Scientist: The starting design is a 67-residue minibinder against Cmr5, a CRISPR type III-B/RAMP module-associated protein from Bacillaceae.

The target sequence is MKSLDAHYANIALQSIQELEKSDEAFKTSFGSLCHQFPSMVRLNGLRLTVAFYESKKENTAHARYLAGLKAALGVSISANDIPERGAEYRRMTEQALRASIWFKRYAEAILKCSPTSEPVREGDV

The binder starts as SNNLSEEEMEELIEAAKEQIQNARKSYEGDEEIVEKAYKKMKKAKTEEEVLDARGKAILKLFELANQ

A model of the two together, with the target as the first chain:
């Protein structure tokens, strides 16, 4: 596979494998971000979503997600570098959304962070 | 990390099998893809070989889901 999707898939897989041995709280946080990122972009736009993720401290799941996304897109993806609007903004947003689907897919398969997975909150008793 | 005991290797393989099944179920994928990956993992000598078989199987399941 030599498509853009194959590239995104490879980078997403590498990103998740690098954190696979992290503690469960970190993996759960990362998986939740993988699930939420596309929805947040659709609701608030790419620039605001990236700015929100950048506002978090180093070594957080947010910082790790942005690092993976930057690697997949091959460019700096910082709120300050994202165009405000226009065709280039739309292309960058579409690329980010396409890449984010692969992070979500691998997180669901490997980290077990799926919309079909039920939280074990009431089963504590 | 490349120097897993037999027990650690078996645990890795069982976890990888579960992860491949998660992908198959999510995309209603073909069990044949899963079975081929299992055969590769049974022959694996290293952690890298197990993870490679897992990664290829999950990718194949995703590719077919995008058709």
């Amino acid at each position: 596979m030599k498509s853009l999707d194959a590239h995104y898939a490879n980078i997403a897989l590498q990103s998740i494998q690098e954190l696979e041995k992290s503690d469960e709280a970190f993996k759960t946080s990362f998986g939740s971000l993988c699930h939420q990122f596309p929805s947040m972009v659709r609701l608030n736009g790419l620039r605001l979503t990236v700015a929100f993720y950048e506002s978090k401290k180093e070594n957080t799941a947010h910082a790790r997600y942005l690092a993976g996304l930057k690697a997949a897109l091959g460019v700096s993806i910082s709120a300050n570098d994202i165009p405000e609007r226009g065709a280039e903004y739309r292309r960058m947003t579409e690329q980010a959304l396409r890449a984010s689907i692969w992070f979500k897919r691998y997180a669901e398969a490997i980290l077990k962070c799926s919309p079909t997975s039920e939280p074990v909150r009431e089963g504590d008793v | 990390s490349n120097n897993l005991s037999e027990e650690e290797m078996e645990e890795l393989i069982e976890a990888a099998k579960e992860q491949i099944q998660n992908a198959r179920k999510s995309y209603e994928g073909d069990e044949e893809i899963v079975e081929k990956a299992y055969k590769k993992m049974k022959k694996a000598k290293t952690e890298e070989e197990v993870l490679d078989a897992r990664g290829k199987a999950i990718l194949k399941l995703f590719e077919l889901a995008n058709q």

How does it sit?

Colleague: Every structure and binding outcome here is computed rather than measured. The binder rests on the target through helices 1 and 3. From helix 1, Q19 and N22 hydrogen-bond to the target's backbone at I110 and A109, while E18 pairs with target K112. From helix 3, I58 and F62 cover a patch formed by target W102, R105, Y106 and I110. Binder E47 and R54 form salt bridges with target K21 and E20.

Scientist: If we change F to Y at position 62, is the predicted binding stronger or weaker?

Colleague: Much stronger, so this mutant becomes the reference. In helix 3, F62 packs against target W102, R105 and Y106. Tyrosine keeps W102 and R105 and adds hydrogen bonds to E108 and the R105 backbone, so its hydroxyl seems to suit this partly polar spot. Elsewhere, binder K25 pairs with target E108, L51 meets Q17, and the G55 backbone bonds to Y106.

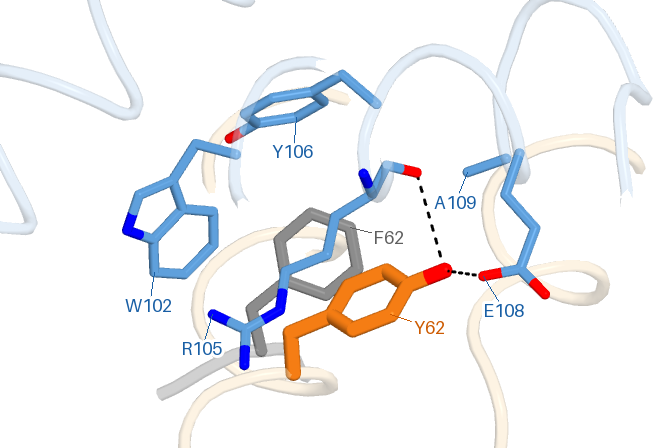
F to Y at position 62 near target W102, R105, Y106, E108 and A109, with the old side chain gray, the new one orange and target residues blue. Here and below, any dashes link polar atoms that lie close in one sampled model; a bond that most other predictions lack is treated as absent in the text.

Scientist: Briefly, how does S to K at position 26 change binding?

Colleague: It is predicted to erode binding badly, leaving no reliable docking arrangement. The binder's S26 lies in a loop with no lasting target contact, so the contacts don't explain this.

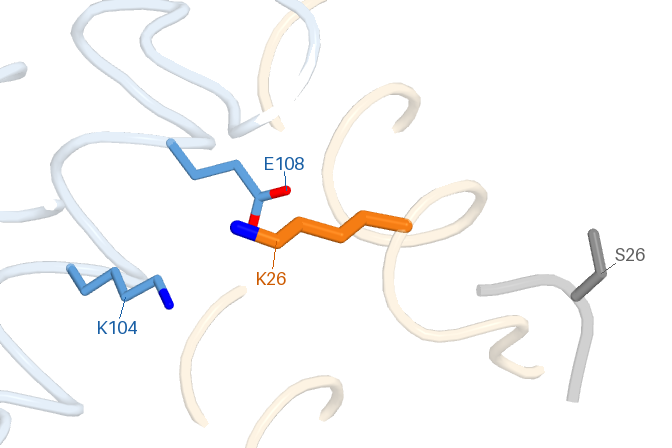
S to K at position 26, overlaid on the reference pose near target K104 and E108.

Scientist: Were the binder to carry L to Y at position 51, how would it fare?

Colleague: Likely far worse than the reference. In helix 3, L51 rests against target Q17. Tyrosine only grazes L13 and Q17, and the binder docks differently, perhaps because the ring is too bulky for the original fit.

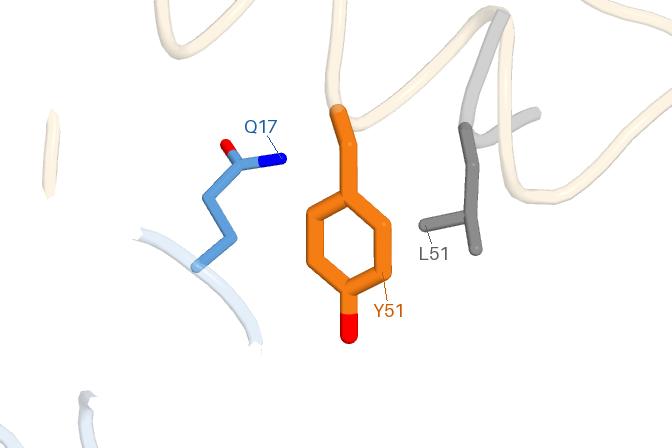
L to Y at position 51 beside target Q17.

Scientist: True or false: with I to K at position 58, the mutant and the reference bind about equally?

Colleague: False; predicted binding is far worse, and the mutant finds no dependable pose. The binder's I58 sits against target Y106, A109 and I110. Burying a charge among those largely nonpolar side chains is probably costly.

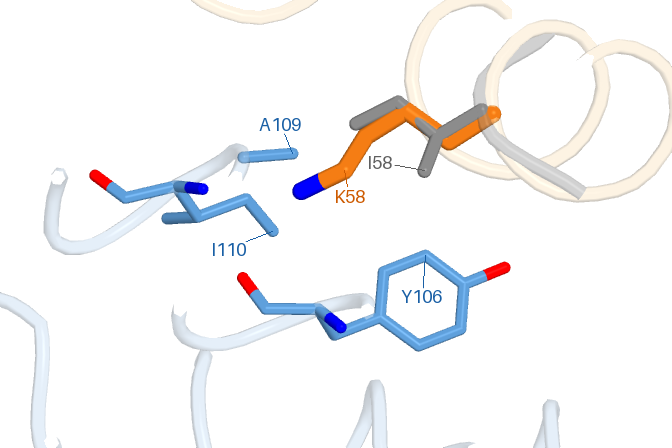
I to K at position 58, overlaid on the reference pose with target Y106, A109 and I110.

Scientist: Which way does E to S at position 63 shift affinity?

Colleague: Neither way; it is likely unchanged, and the reference stays. Both side chains merely brush target W102 from helix 3, so there seems little to lose.

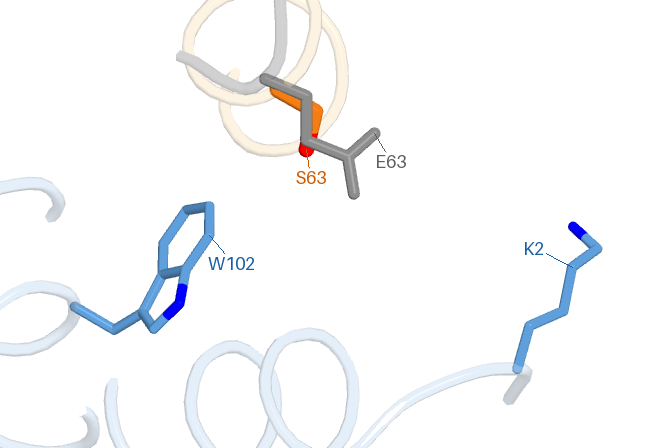
E to S at position 63 near target K2 and W102.

Scientist: After I to F at position 58, how well does it bind?

Colleague: Probably far less well. Phenylalanine reaches the same target residues, Y106, A109 and I110, and binder L59 and Y62 gain packing on M1 and Y106. But binder Q19 and N22 lose their hydrogen bonds to the target's backbone. The larger ring may push helix 1 out of place.

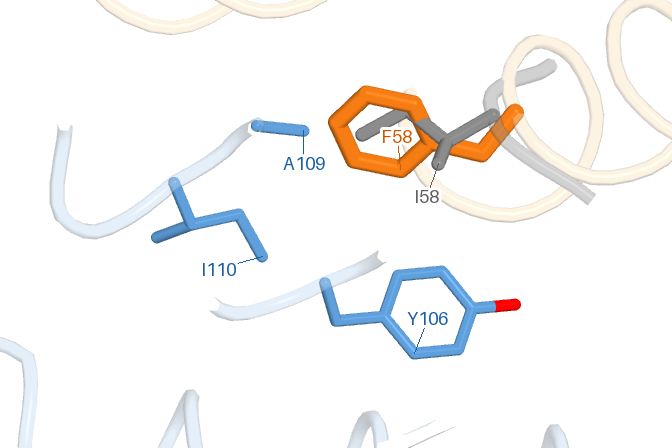
I to F at position 58 against target Y106, A109 and I110.

Scientist: Would Q to W at position 19 make a stronger or weaker binder?

Colleague: Much weaker in the prediction, with no convincing placement. The binder's Q19 lies against target A109 and I110 and bonds to the I110 backbone. Tryptophan is probably too large to reproduce that fit.

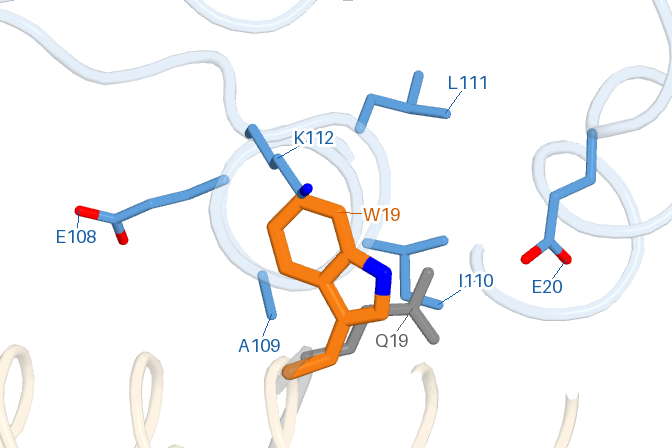
Q to W at position 19, overlaid on the reference pose near target E20, A109, I110 and K112.

Scientist: What does G to Q at position 55 do to binding?

Colleague: Predicted binding falls sharply, and the pose becomes uncertain. The binder's G55 hydrogen-bonds through its backbone to target Y106. Having no side chain presumably lets helix 3 come that close, and glutamine would get in the way.

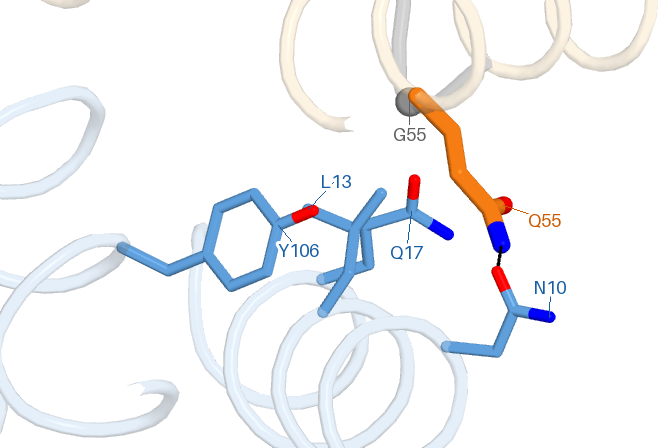
G to Q at position 55 near target N10, L13, Q17 and Y106.

Scientist: How would E to L at position 18 compare with the reference?

Colleague: Likely far worse, with no trustworthy pose. The binder's E18 forms a salt bridge with target K112. Leucine cannot, and a greasy side chain may be a poor neighbor for that charge.

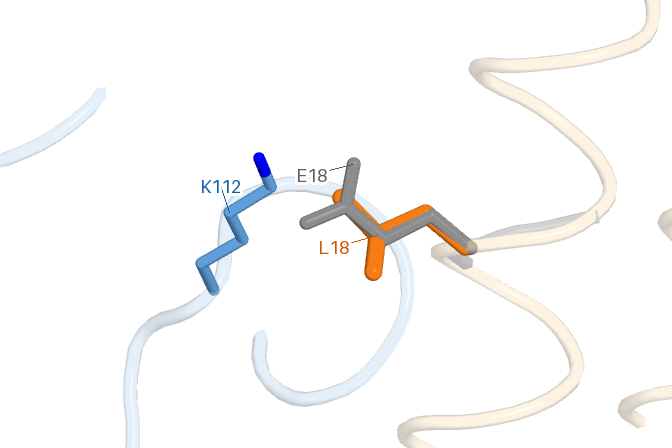
E to L at position 18, overlaid on the reference pose beside target K112.

Scientist: Suppose I claim that E to R at position 18 leaves binding about equal. True or false?

Colleague: False; it is predicted to be far worse. Arginine loses the bridge to target K112, possibly repelling it, and holds no lasting contact. The binder shifts: its K25 parts from target E108, and its L51 and R54 let go of Q17.

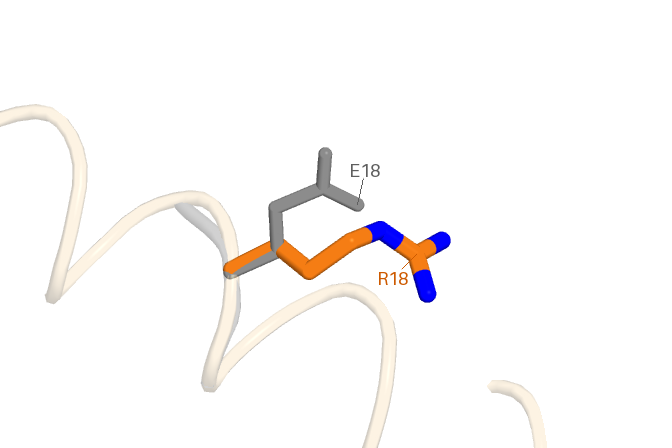
E to R at position 18, with the reference overlaid on the new pose and no target residue close enough to draw.

Scientist: In which direction does N to D at position 66 move affinity?

Colleague: Upward; affinity likely rises, and this mutant, still carrying Y62, becomes the reference. At the end of helix 3, the hydrogen bond from N66 to target R105 becomes a salt bridge, plausibly a firmer hold from a similarly sized side chain. Binder Q19 also gains contact with target C113. Binder E18 and K25 lose their salt bridges, so the bridge to K112 cannot be the whole story at position 18.

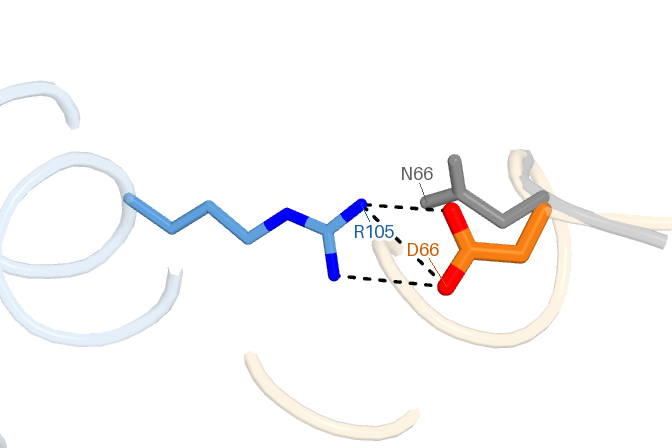
N to D at position 66 beside target R105, with the earlier binder overlaid on the new pose.

Scientist: How well does it bind after A to D at position 23?

Colleague: Probably much less well, and it has no reliable placement. In helix 1, A23 just skims target A109. Aspartate may crowd that spot and bring a negative charge too near target E108.

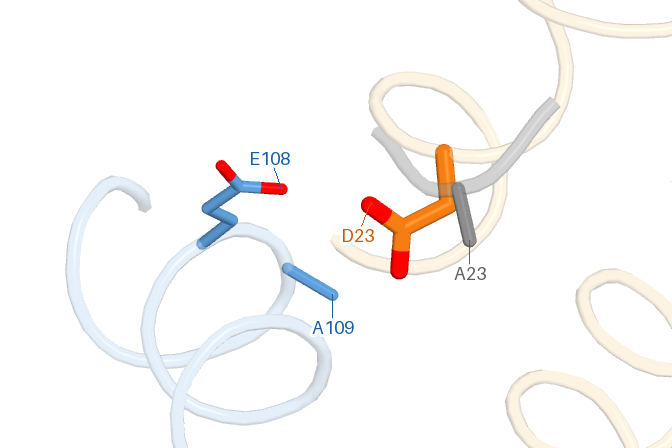
A to D at position 23, overlaid on the reference pose near target E108 and A109.

Scientist: Would you call the mutant with I to V at position 58 stronger or weaker?

Colleague: Weaker, by prediction. Valine keeps target Y106 and A109 but no longer reaches I110. Binder Q19 loses target C113, though E18 regains its bridge to K112. With lysine charged, phenylalanine larger and valine smaller, isoleucine seems to match this patch in both size and chemistry.

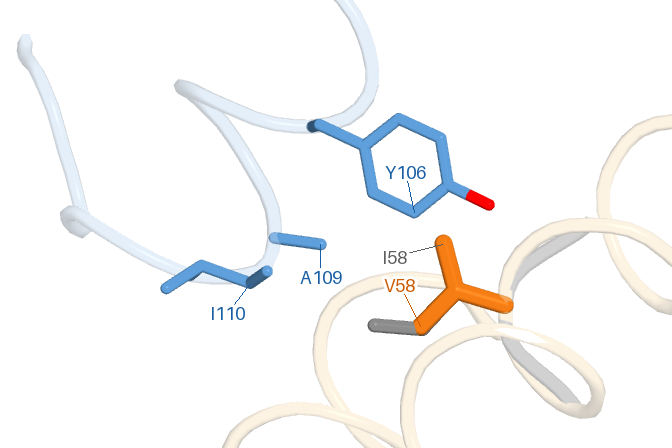
I to V at position 58 against target Y106, A109 and I110.

Scientist: How does E to Q at position 63 affect binding?

Colleague: It leaves predicted binding about as is, so the reference stands. Glutamate only grazes target W102, and glutamine grazes W102 and K2. As with serine, removing this peripheral charge seems to matter little.

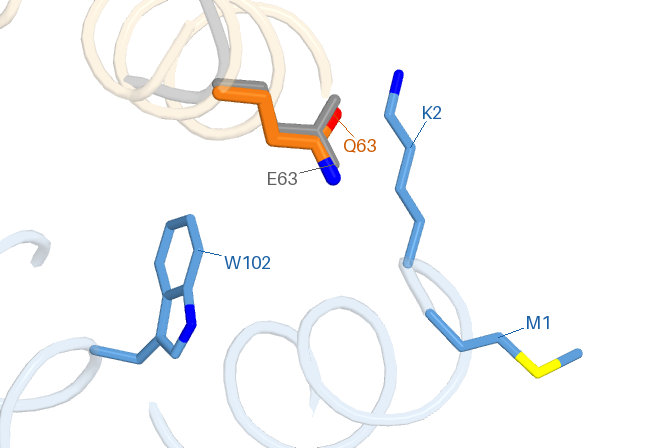
E to Q at position 63 near target M1, K2 and W102.

Scientist: How would the binder fare with N to D at position 22?

Colleague: Likely far worse than the reference. The binder's N22 packs against target A109 and hydrogen-bonds to its backbone. Aspartate trades both for a salt bridge with K112, and binder Q19 loses target C113. Aspartate cannot donate a hydrogen bond as the amide can, and the new bridge apparently doesn't compensate.

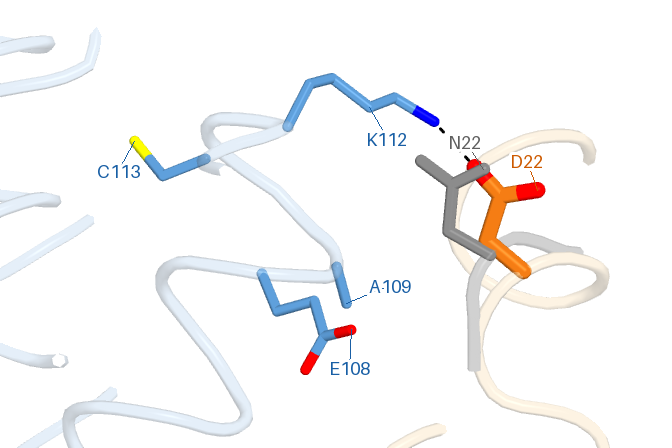
N to D at position 22 near target E108, A109, K112 and C113.

Scientist: True or false: with E to D at position 14, binding matches the reference?

Colleague: True, roughly, in the prediction, and the reference is kept. Neither side chain holds on to the target from this spot in helix 1, and the charge is the same.

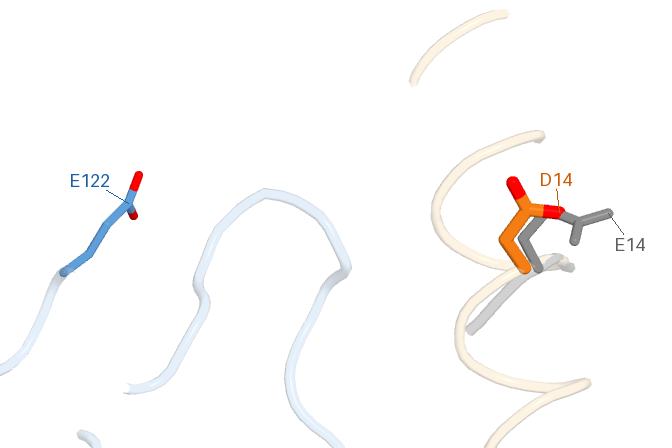
E to D at position 14, shown with target E122.

Scientist: Which design is best overall?

Colleague: The one with F to Y at position 62 and N to D at position 66. Its modelled interface is confident, and its predicted binding is far better than the starting design's.

Its sequence is SNNLSEEEMEELIEAAKEQIQNARKSYEGDEEIVEKAYKKMKKAKTEEEVLDARGKAILKLYELADQ

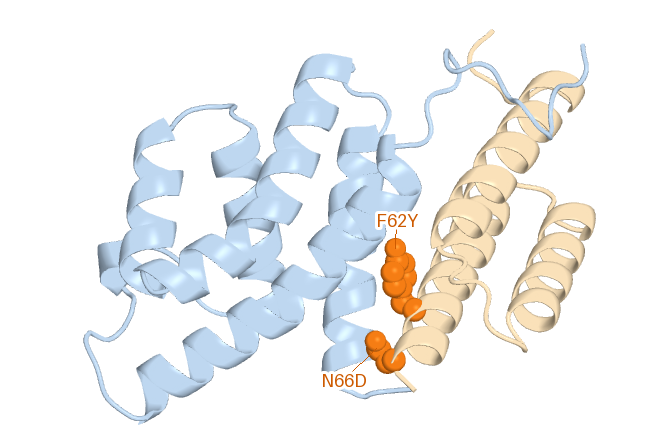
The whole final complex, with the target pale blue, the binder pale orange and the side chains that differ from the start as orange spheres.

Scientist: So what does this target want from a binder?

Colleague: On binder helix 3, the predictions favor isoleucine at 58 against target Y106, A109 and I110, and glycine at 55 beside Y106. They favor tyrosine at 62, packing on target W102 and R105 and bonding to the R105 backbone, and aspartate at 66 to pair with R105. Leucine at 51 suits target Q17. Binder E47 and R54 bridge to target K21 and E20, though neither is varied here.

On helix 1, they favor the amides Q19 and N22 for the target's backbone at I110 and A109, a small alanine at 23, and glutamate at 18, which ends up against target C113. Binder positions 14 and 63 tolerate the substitutions tried.

They disfavor added bulk at binder positions 19, 51, 55 and 58, a smaller or charged residue at 58, aspartate at 22 or 23, leucine or arginine at 18, and lysine at 26.